# Editing a nanobody against a bacterial four-helix bundle

The target is a bacterial four-helix bundle protein, or possibly one domain of it.

Target sequence: MERKNINRGFKKLRVWQDSVSLYVMASDIFVIFPYVLRKTASQAIDSAHSVSRNIAEGYCRRSIKEYLNLLNIALGSCGEFYSCYESFKQAGQINSEQYEKLDQLHYKVENGLISLIKSLQKKLRNGEWEETFELE

The site centres on two loops, Ile32 to Leu37 and Gly92 to Asn95, bordered by helical residues such as Ala91. The first loop is largely hydrophobic, and the second is more polar.

The binder is a nanobody of 116 residues, numbered sequentially along the chain, with no antibody numbering scheme.

Starting sequence: QVQLVESGGGLVQPGGRLRLSCAASGFTSNPYVMQWYRQSPGTERELVAAILSSISTTDYGDSVKGRFTISRDNAKTTVYLEMNSLKPEDTATYYCSAFNEGQYYWGRGTQVTVSS

Predicted structure:
Amino acid sequence: MERKNINRGFKKLRVWQDSVSLYVMASDIFVIFPYVLRKTASQAIDSAHSVSRNIAEGYCRRSIKEYLNLLNIALGSCGEFYSCYESFKQAGQINSEQYEKLDQLHYKVENGLISLIKSLQKKLRNGEWEETFELE
Amino acid sequence: QVQLVESGGGLVQPGGRLRLSCAASGFTSNPYVMQWYRQSPGTERELVAAILSSISTTDYGDSVKGRFTISRDNAKTTVYLEMNSLKPEDTATYYCSAFNEGQYYWGRGTQVTVSS
């Protein structure tokens, strides 16, 4: 993984791109929930958004250990979001088509996160990480 | 085919009471959320009350709190709105609504008129 003095390099990560798409999908589906469910909908949308936020925050940390820590938090948010839309399906709040769209994209994000984490763990073990902004 | 049929509307004097009913049919299971909305001439449609399928969780619009009570009978898939202390401002067409499987369903409405 090569950084080129562009702090916005997380935008090139497929897992980040997919997590933003997951947030958009969650917003579109849950925004129509009745007012009595507004807090529940907001909480679910926030958990999806938290995935992309923690990926970006972790990427911007210079330490690989801090990056891995934030990615672990992102993975936790991924689990929280899964629990939300699984619960919505069981409660009859979303239909099977909505559930399948969410689950397909969530599965892609979750596996992308796991793959990235495994890749970084290998780099950590091999000492293959540059923590400075400039080469000396 | 999903249907929501309201009944119980009518003309009533200020301070009076009415009970609205909404019979739901065509759902494969009881709708998760049942609601009452209203719309009066010159205004936008507004939420009056909502009730969940579970243990009587309810929510009310600010203008009707303490005067209106929503309830449901899941065995008959029917929702009720008990309206007490009616005011001229409550005059509107009242619509029954259900939210189920990511979709809203609407009845045709019943007229409530509060007038001397």
């Amino acid at each position: 993984m090569e950084r080129k003095n562009i702090n916005r390099g997380f935008k090139k990560l497929r897992v980040w791109q997919d997590s933003v798409s997951l947030y958009v999908m969650a917003s579109d589906i849950f925004v129509i929930f009745p007012y009595v469910l507004r807090k529940t909908a907001s909480q679910a949308i926030d958990s999806a958004h938290s995935v992309s936020r923690n990926i970006a925050e972790g990427y911007c940390r210079r330490s690989i250990k801090e990056y891995l820590n934030l990615l672990n938090i992102a993975l936790g948010s991924c689990g929280e979001f899964y629990s939300c839309y699984e619960s919505f399906k069981q409660a009859g709040q979303i239909n099977s088509e909505q559930y399948e769209k969410l689950d397909q994209l969530h599965y892609k994000v979750e596996n992308g996160l796991i793959s990235l984490i495994k890749s970084l763990q290998k780099k950590l073990r091999n000492g293959e990480w540059e923590e400075t902004f400039e080469l000396e | 085919q999903v249907q929501l049929v309201e009944s119980g509307g009518g003309l009533v004097q200020p301070g009076g009471r009415l009970r609205l009913s909404c019979a739901a049919s065509g759902f494969t299971s009881n709708p998760y959320v049942m609601q009452w909305y209203r719309q009066s001439p010159g205004t936008e449609r507004e939420l009056v009350a909502a009730i969940l399928s579970s243990i009587s969780t309810t929510d009310y619009g600010d203008s009707v709190k303490g005067r209106f009570t929503i309830s449901r009978d899941n065995a008959k898939t029917t929702v009720y709105l008990e309206m007490n202390s009616l005011k001229p401002e409550d005059t509107a067409t009242y619509y029954c609504s259900a939210f189920n499987e990511g979709q809203y369903y609407w009845g045709r409405g019943t007229q409530v008129t509060v007038s001397s």

Every structure and every effect on binding described here is a computational prediction, and none is measured. Each round edits the working design, meaning the best so far, and is judged against it.

## Round 1

The binder's Val33 goes to Met and Gly102 to Asn, and predicted affinity decreases sharply. No reliable complex emerges.

In the working design, Val33 of CDR1 rests against target Pro34 and Val36, while Gly102 of CDR3 makes a backbone-to-backbone hydrogen bond with target Gln93. Methionine is longer than valine, and any side chain at 102 could crowd the close backbone approach. Either edit may be responsible, and both are dropped.

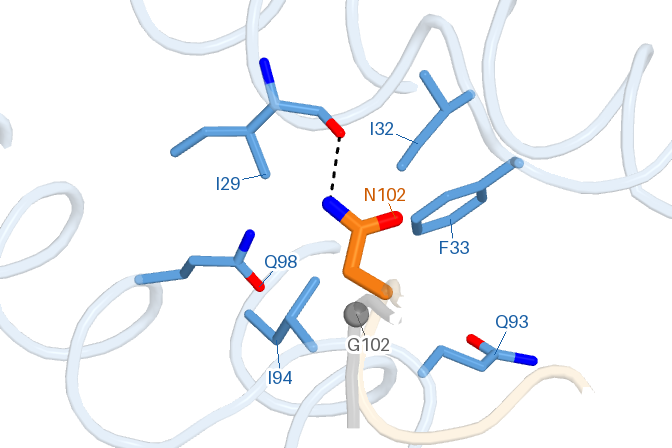
Binder Gly102 to Asn near target Phe33, Gln93 and Ile94, with the old residue in gray, the new in orange and the target in blue. These views use one predicted model apiece and draw its polar contacts as dashes; the text counts only contacts that most of the models share.

## Round 2

Changing Gly102 to Asp and Tyr104 to Trp in the binder is expected to reduce affinity greatly. Again the binding position is uncertain.

Tyr104, in CDR3, hydrogen-bonds to the backbone of target Ile32 and packs against Ile32 and Pro34. Tryptophan remains aromatic but is larger and lacks the hydroxyl, while aspartate adds bulk and charge where glycine had neither. Neither is kept.

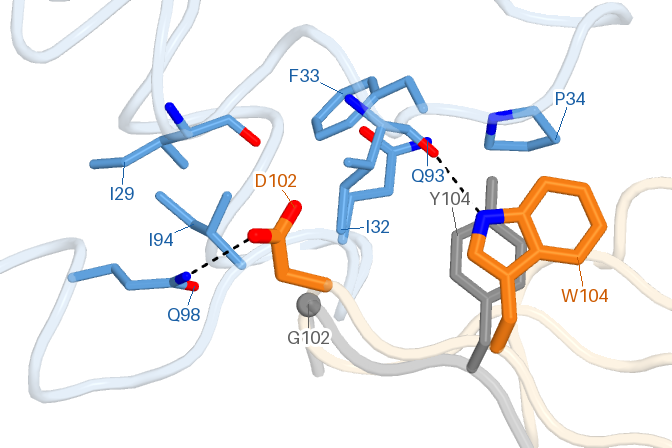
Binder Gly102 to Asp and Tyr104 to Trp, with target Ile32, Phe33, Pro34 and Gln93.

## Round 3

With Phe99 to Leu and Glu101 to Gln, both in the binder's CDR3, the variant underperforms badly in silico. It has no dependable pose.

Phe99 bridges the target's loops, touching Phe33, Pro34 and Gln93, and leucine may be unable to cover that surface. Glu101 hydrogen-bonds with target Gly92 and Asn95 and also packs on Asn95. Glutamine keeps its shape but removes its charge. The two effects cannot be separated, and the working design stands.

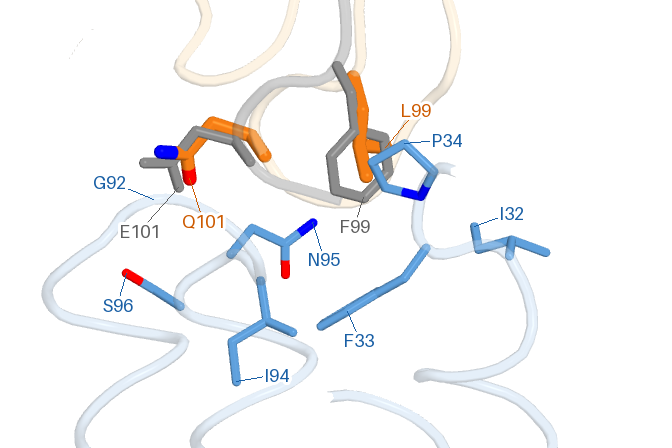
Binder Phe99 to Leu and Glu101 to Gln, with target Phe33, Pro34, Gly92 and Asn95.

## Round 4

Binder Tyr32 becomes Thr and Asn100 becomes Gln, and predicted affinity increases.

Tyr32, in CDR1, lay against target Leu37, Ala91 and Gln93. The smaller threonine keeps the Gln93 contact and forms a hydrogen bond to the backbone of Ala91. Position 100, in CDR3, only grazes target Gly92 before and after. The new bond is a plausible source of the gain, although neither edit is tested alone. Both enter the working design.

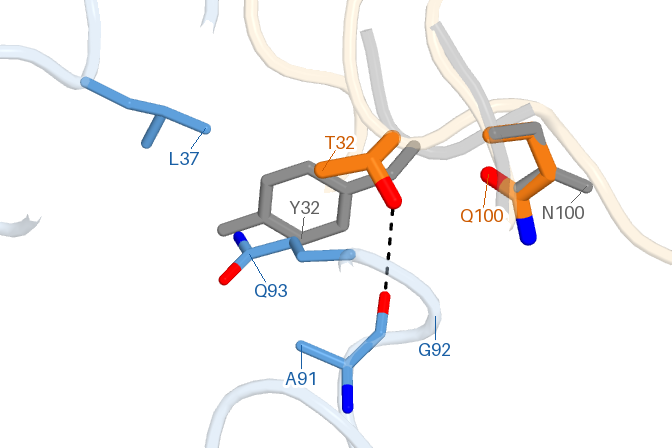
Binder Tyr32 to Thr and Asn100 to Gln, with target Leu37, Ala91, Gly92 and Gln93.

## Round 5

Two edits in the binder's CDR2, Ile55 to Gly and Asp59 to Phe, are expected to enhance affinity.

Position 55 makes no lasting contact with the target as either residue. Position 59 touches target Tyr35 and Val36 in both designs, so the change lies in its chemistry: an aromatic ring probably suits these neighbours better than a carboxylate does. Glycine might also help by letting CDR2 bend differently. Both edits are carried forward.

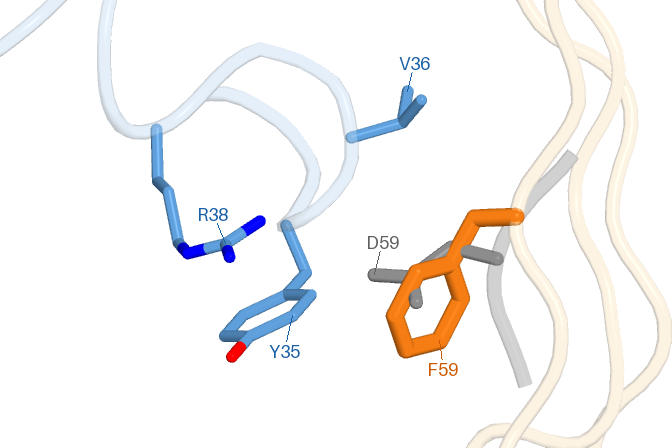
Binder Asp59 to Phe, with target Tyr35, Val36 and Arg38.

## Round 6

The single binder edit Gln100 to Tyr leaves predicted affinity about the same.

Tyrosine, like glutamine, only brushes target Gly92. Elsewhere, binder Phe99 gains contact with target Ile32, while binder Leu47 and Phe59 lose target Tyr35 and Val36, respectively. A large ring seems to add little at the edge of the interface, and Gln100 stays.

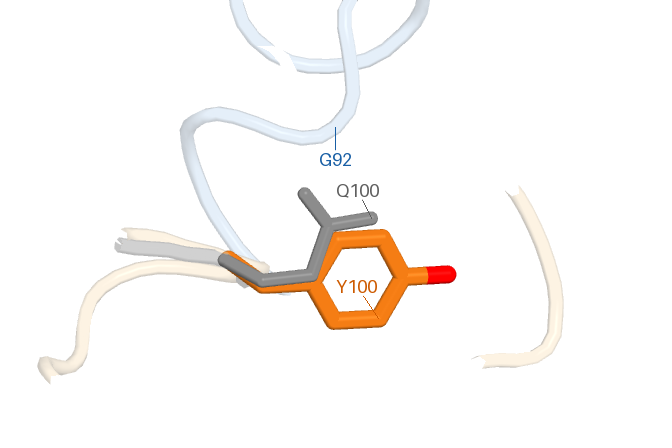
Binder Gln100 to Tyr, beside target Gly92.

## Round 7

Changing Leu52 to Phe and Phe59 to Trp, both in the binder's CDR2, gives a variant that underperforms in silico.

Phe52 reaches target Val36 as well as Leu37, which leucine already touched. Trp59 keeps target Tyr35 and Val36, but binder Val33 loses target Leu37. Two larger side chains may crowd the loop, though the contacts do not settle this. Added bulk does not guarantee a better fit, and both edits are discarded.

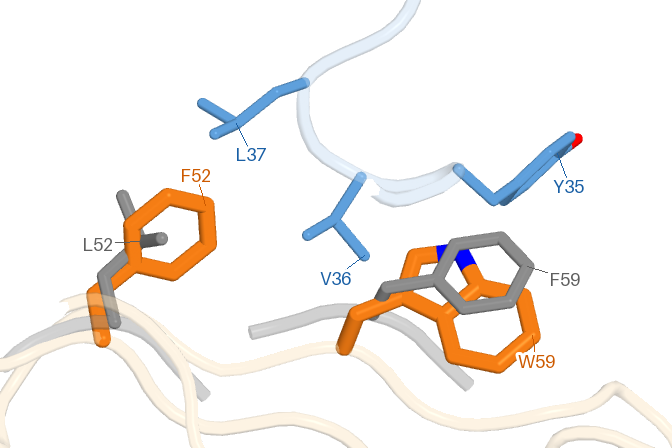
Binder Leu52 to Phe and Phe59 to Trp, with target Tyr35, Val36 and Leu37.

## Round 8

Binder Phe59 returns to Asp and Tyr104 goes to Glu, with a large decrease in predicted affinity.

Asp59 forms a salt bridge with target Arg38 and keeps Val36, but gives up Tyr35. Glu104 has no steady hold on the target, so tyrosine's hydrogen bond and its packing on Ile32 and Pro34 disappear. A charged side chain is probably a poor match for that nonpolar patch. The salt bridge and new contacts from binder Thr32 and Leu52 do not compensate, and the working design is unchanged.

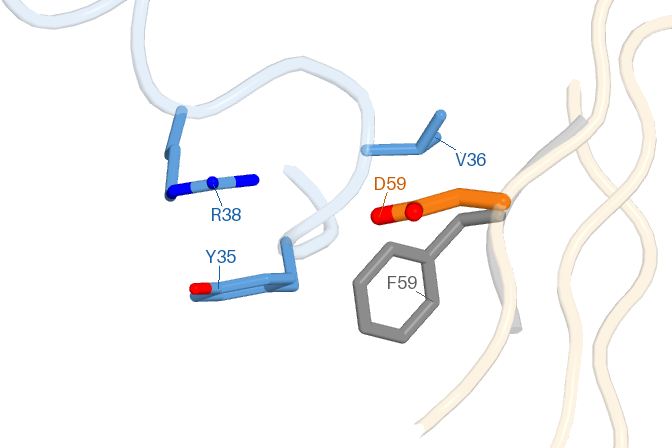
Binder Phe59 to Asp, with target Tyr35, Val36 and Arg38.

## Round 9

The binder's Thr32 goes to Val and Phe99 to Ser, a pair expected to reduce affinity severely. The complex cannot be placed with confidence.

Valine resembles threonine in size and might still touch target Gln93, but it has no hydroxyl. Serine removes the ring that spans target Phe33, Pro34 and Gln93. That looks like the greater disruption, though this remains an inference. Neither edit is retained.

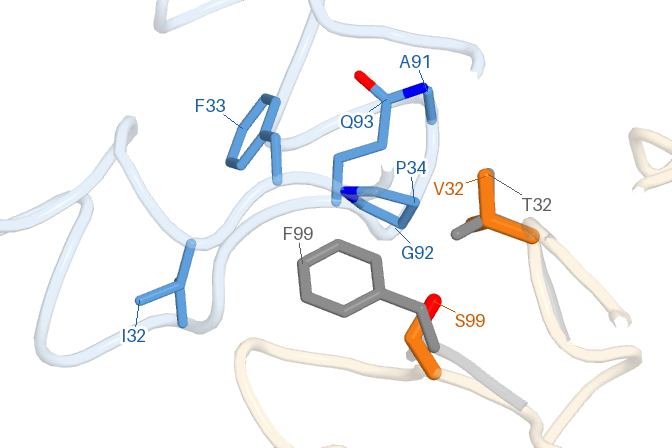
Binder Thr32 to Val and Phe99 to Ser, laid onto the working design's pose, with target Phe33, Pro34, Ala91 and Gln93.

## Round 10

When binder Gln100 and Tyr104 both change to Lys, the variant underperforms by a wide margin in silico.

Lys100 still only skims target Gly92. Lys104 touches target Ile32, but loses Pro34 and the backbone hydrogen bond. Binder Phe99 picks up target Ile32 and binder Glu101 picks up target Ile94, without rescuing the result. Position 104 is the likelier cause, since a flexible chain is a poor substitute for a flat ring. Both lysines are rejected.

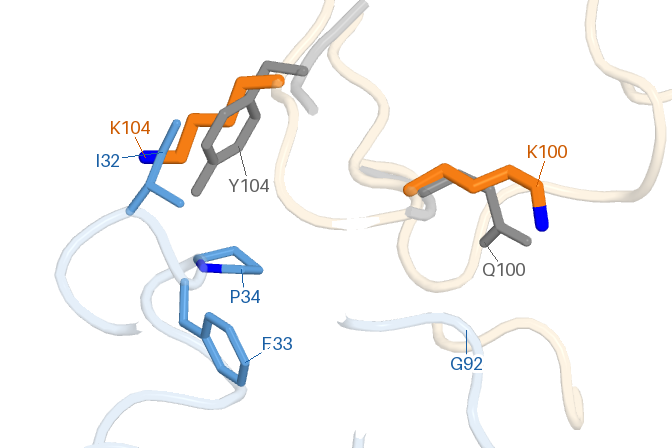
Binder Gln100 to Lys and Tyr104 to Lys, with target Ile32, Pro34 and Gly92.

## Round 11

Binder Phe99 to Asn is combined with Tyr104 to Leu, and predicted affinity decreases steeply. No trustworthy pose is found.

These edits remove both rings that meet target Pro34. Asparagine is small and polar, while leucine is hydrophobic but has no side-chain group for hydrogen bonding to target Ile32. The rings may work together to seat CDR3, and both stay in the working design.

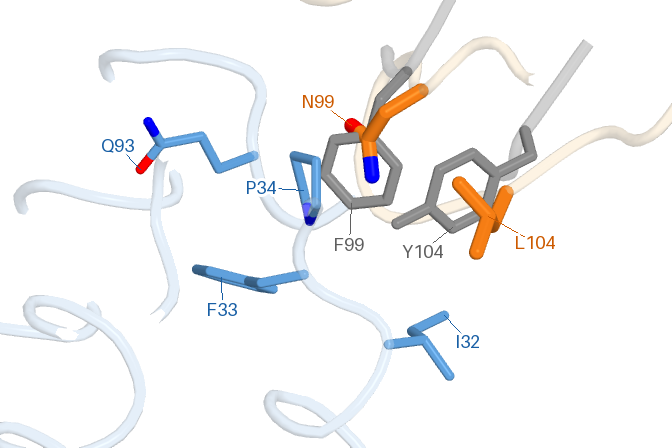
Binder Phe99 to Asn and Tyr104 to Leu, with target Ile32, Phe33, Pro34 and Gln93.

## Round 12

Editing binder Phe59 to Tyr and Tyr104 to Ala is expected to reduce affinity substantially.

Tyr59 holds target Val36 but loses Tyr35. Ala104 appears too short to reach target Ile32 or Pro34 and makes no stable contact. Binder Thr32 and Phe99 gain contacts, but apparently too little to make up the loss. The pair is dropped, leaving the effect of Tyr59 alone unknown.

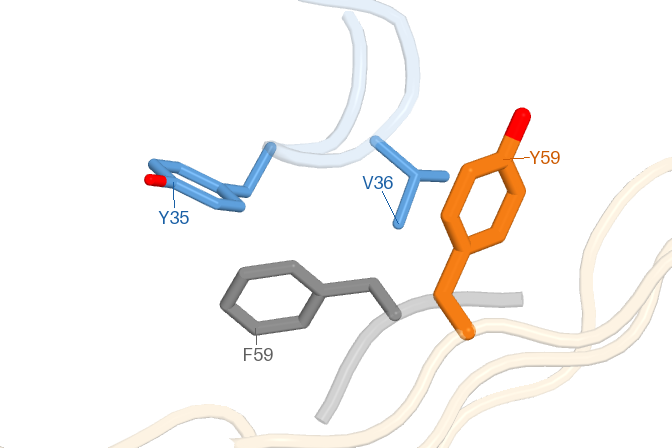
Binder Phe59 to Tyr, with target Tyr35 and Val36.

## Round 13

With binder Thr32 to Leu and Gly102 to Met, the design underperforms heavily in silico. Its placement on the target is unreliable.

Both old residues meet target Gln93, and both replacements are larger and nonpolar. Size alone is an unlikely problem at 32, which once held tyrosine. At 102, asparagine, aspartate and methionine all accompany the loss of a credible pose. This suggests a need for glycine's small size or backbone freedom, although each came with a second edit. Thr32 and Gly102 remain.

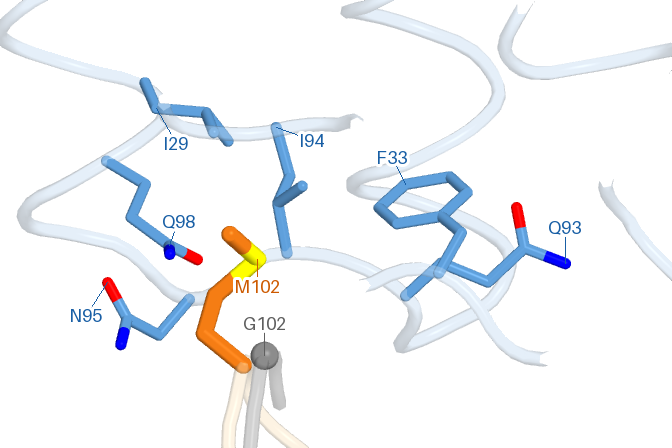
Binder Gly102 to Met, laid onto the working design's pose, with target Phe33, Gln93 and Ile94.

## Round 14

The binder's Ala50 changes to Glu, and the variant outperforms the working design in silico.

Alanine, in CDR2, touched only target Val36. Glutamate packs on Pro34 and Tyr35 and hydrogen-bonds to the backbone of Tyr35 and Val36. Even a hydrophobic loop has backbone NH groups, and a carboxylate is well suited to accept bonds from them.

Binder Thr32 also gains a hydrogen bond to the backbone of target Gly92, and binder Phe99 reaches target Ile32. Target Val36 trades binder Phe59 for binder Thr57. As the only edit, Glu50 earns the credit and joins the working design.

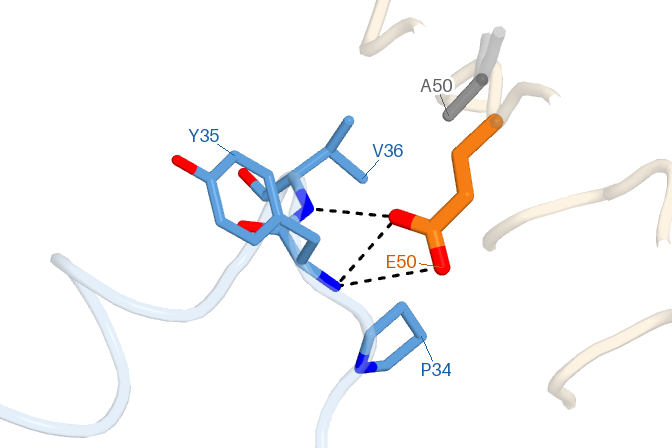
Binder Ala50 to Glu, with target Pro34, Tyr35 and Val36.

## Round 15

Taking binder Glu50 to Leu brings a large decrease in predicted affinity.

Leucine touches only target Val36 and cannot make glutamate's hydrogen bonds. Binder Leu52 gains target Val36, but binder Val33 and Thr57 lose it, and Val33 also loses target Leu37. With alanine and leucine both trailing glutamate, this position appears to reward polar contact with the backbone over hydrophobic bulk. Glu50 is kept.

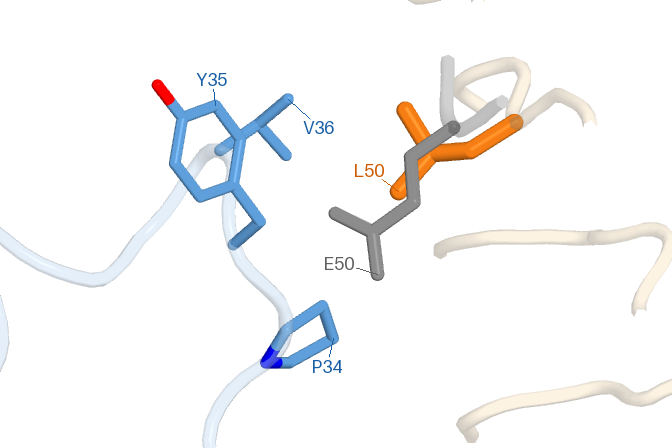
Binder Glu50 to Leu, with target Pro34, Tyr35 and Val36.

## What the target wants from a binder

The best design comes from round 14 and carries Tyr32 to Thr, Ala50 to Glu, Ile55 to Gly, Asp59 to Phe and Asn100 to Gln. It far outperforms the starting design in silico, and its modelled interface is confident.

Final sequence: QVQLVESGGGLVQPGGRLRLSCAASGFTSNPTVMQWYRQSPGTERELVAEILSSGSTTFYGDSVKGRFTISRDNAKTTVYLEMNSLKPEDTATYYCSAFQEGQYYWGRGTQVTVSS

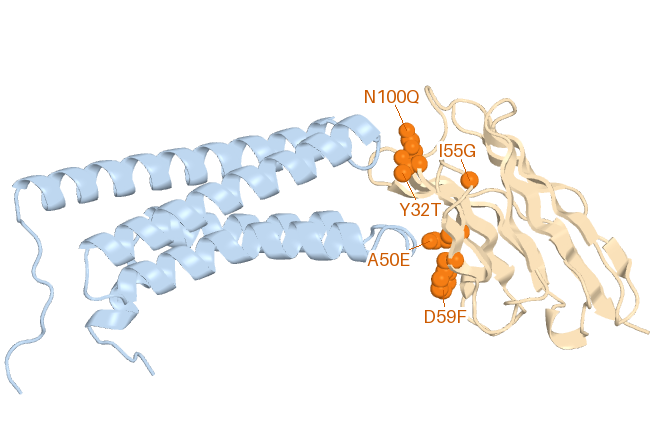
The final complex, with the target in pale blue, the binder in pale orange and side chains that differ from the start as orange spheres.

The predictions favor a binder that hydrogen-bonds to the backbone of both target loops and packs closely around those bonds. The clearest case, supported by single edits, is an acceptor at binder position 50, where glutamate meets target Tyr35 and Val36.

The remaining preferences rest mainly on paired edits. In CDR3, the predictions favor Phe99 and Tyr104 against target Ile32 to Pro34, with Glu101 and Gly102 running along target Gly92 to Asn95. They also favor a small hydroxyl-bearing residue at binder position 32, beside target Ala91 and Gly92. Binder Val33, Leu52 and Phe59 supply nonpolar packing along target Pro34 to Leu37, while binder positions 55 and 100 make little or no contact.

The predictions argue against leucine at binder position 50, a side chain at 102, replacing the rings at 99 or 104, and enlarging 52 and 59 together.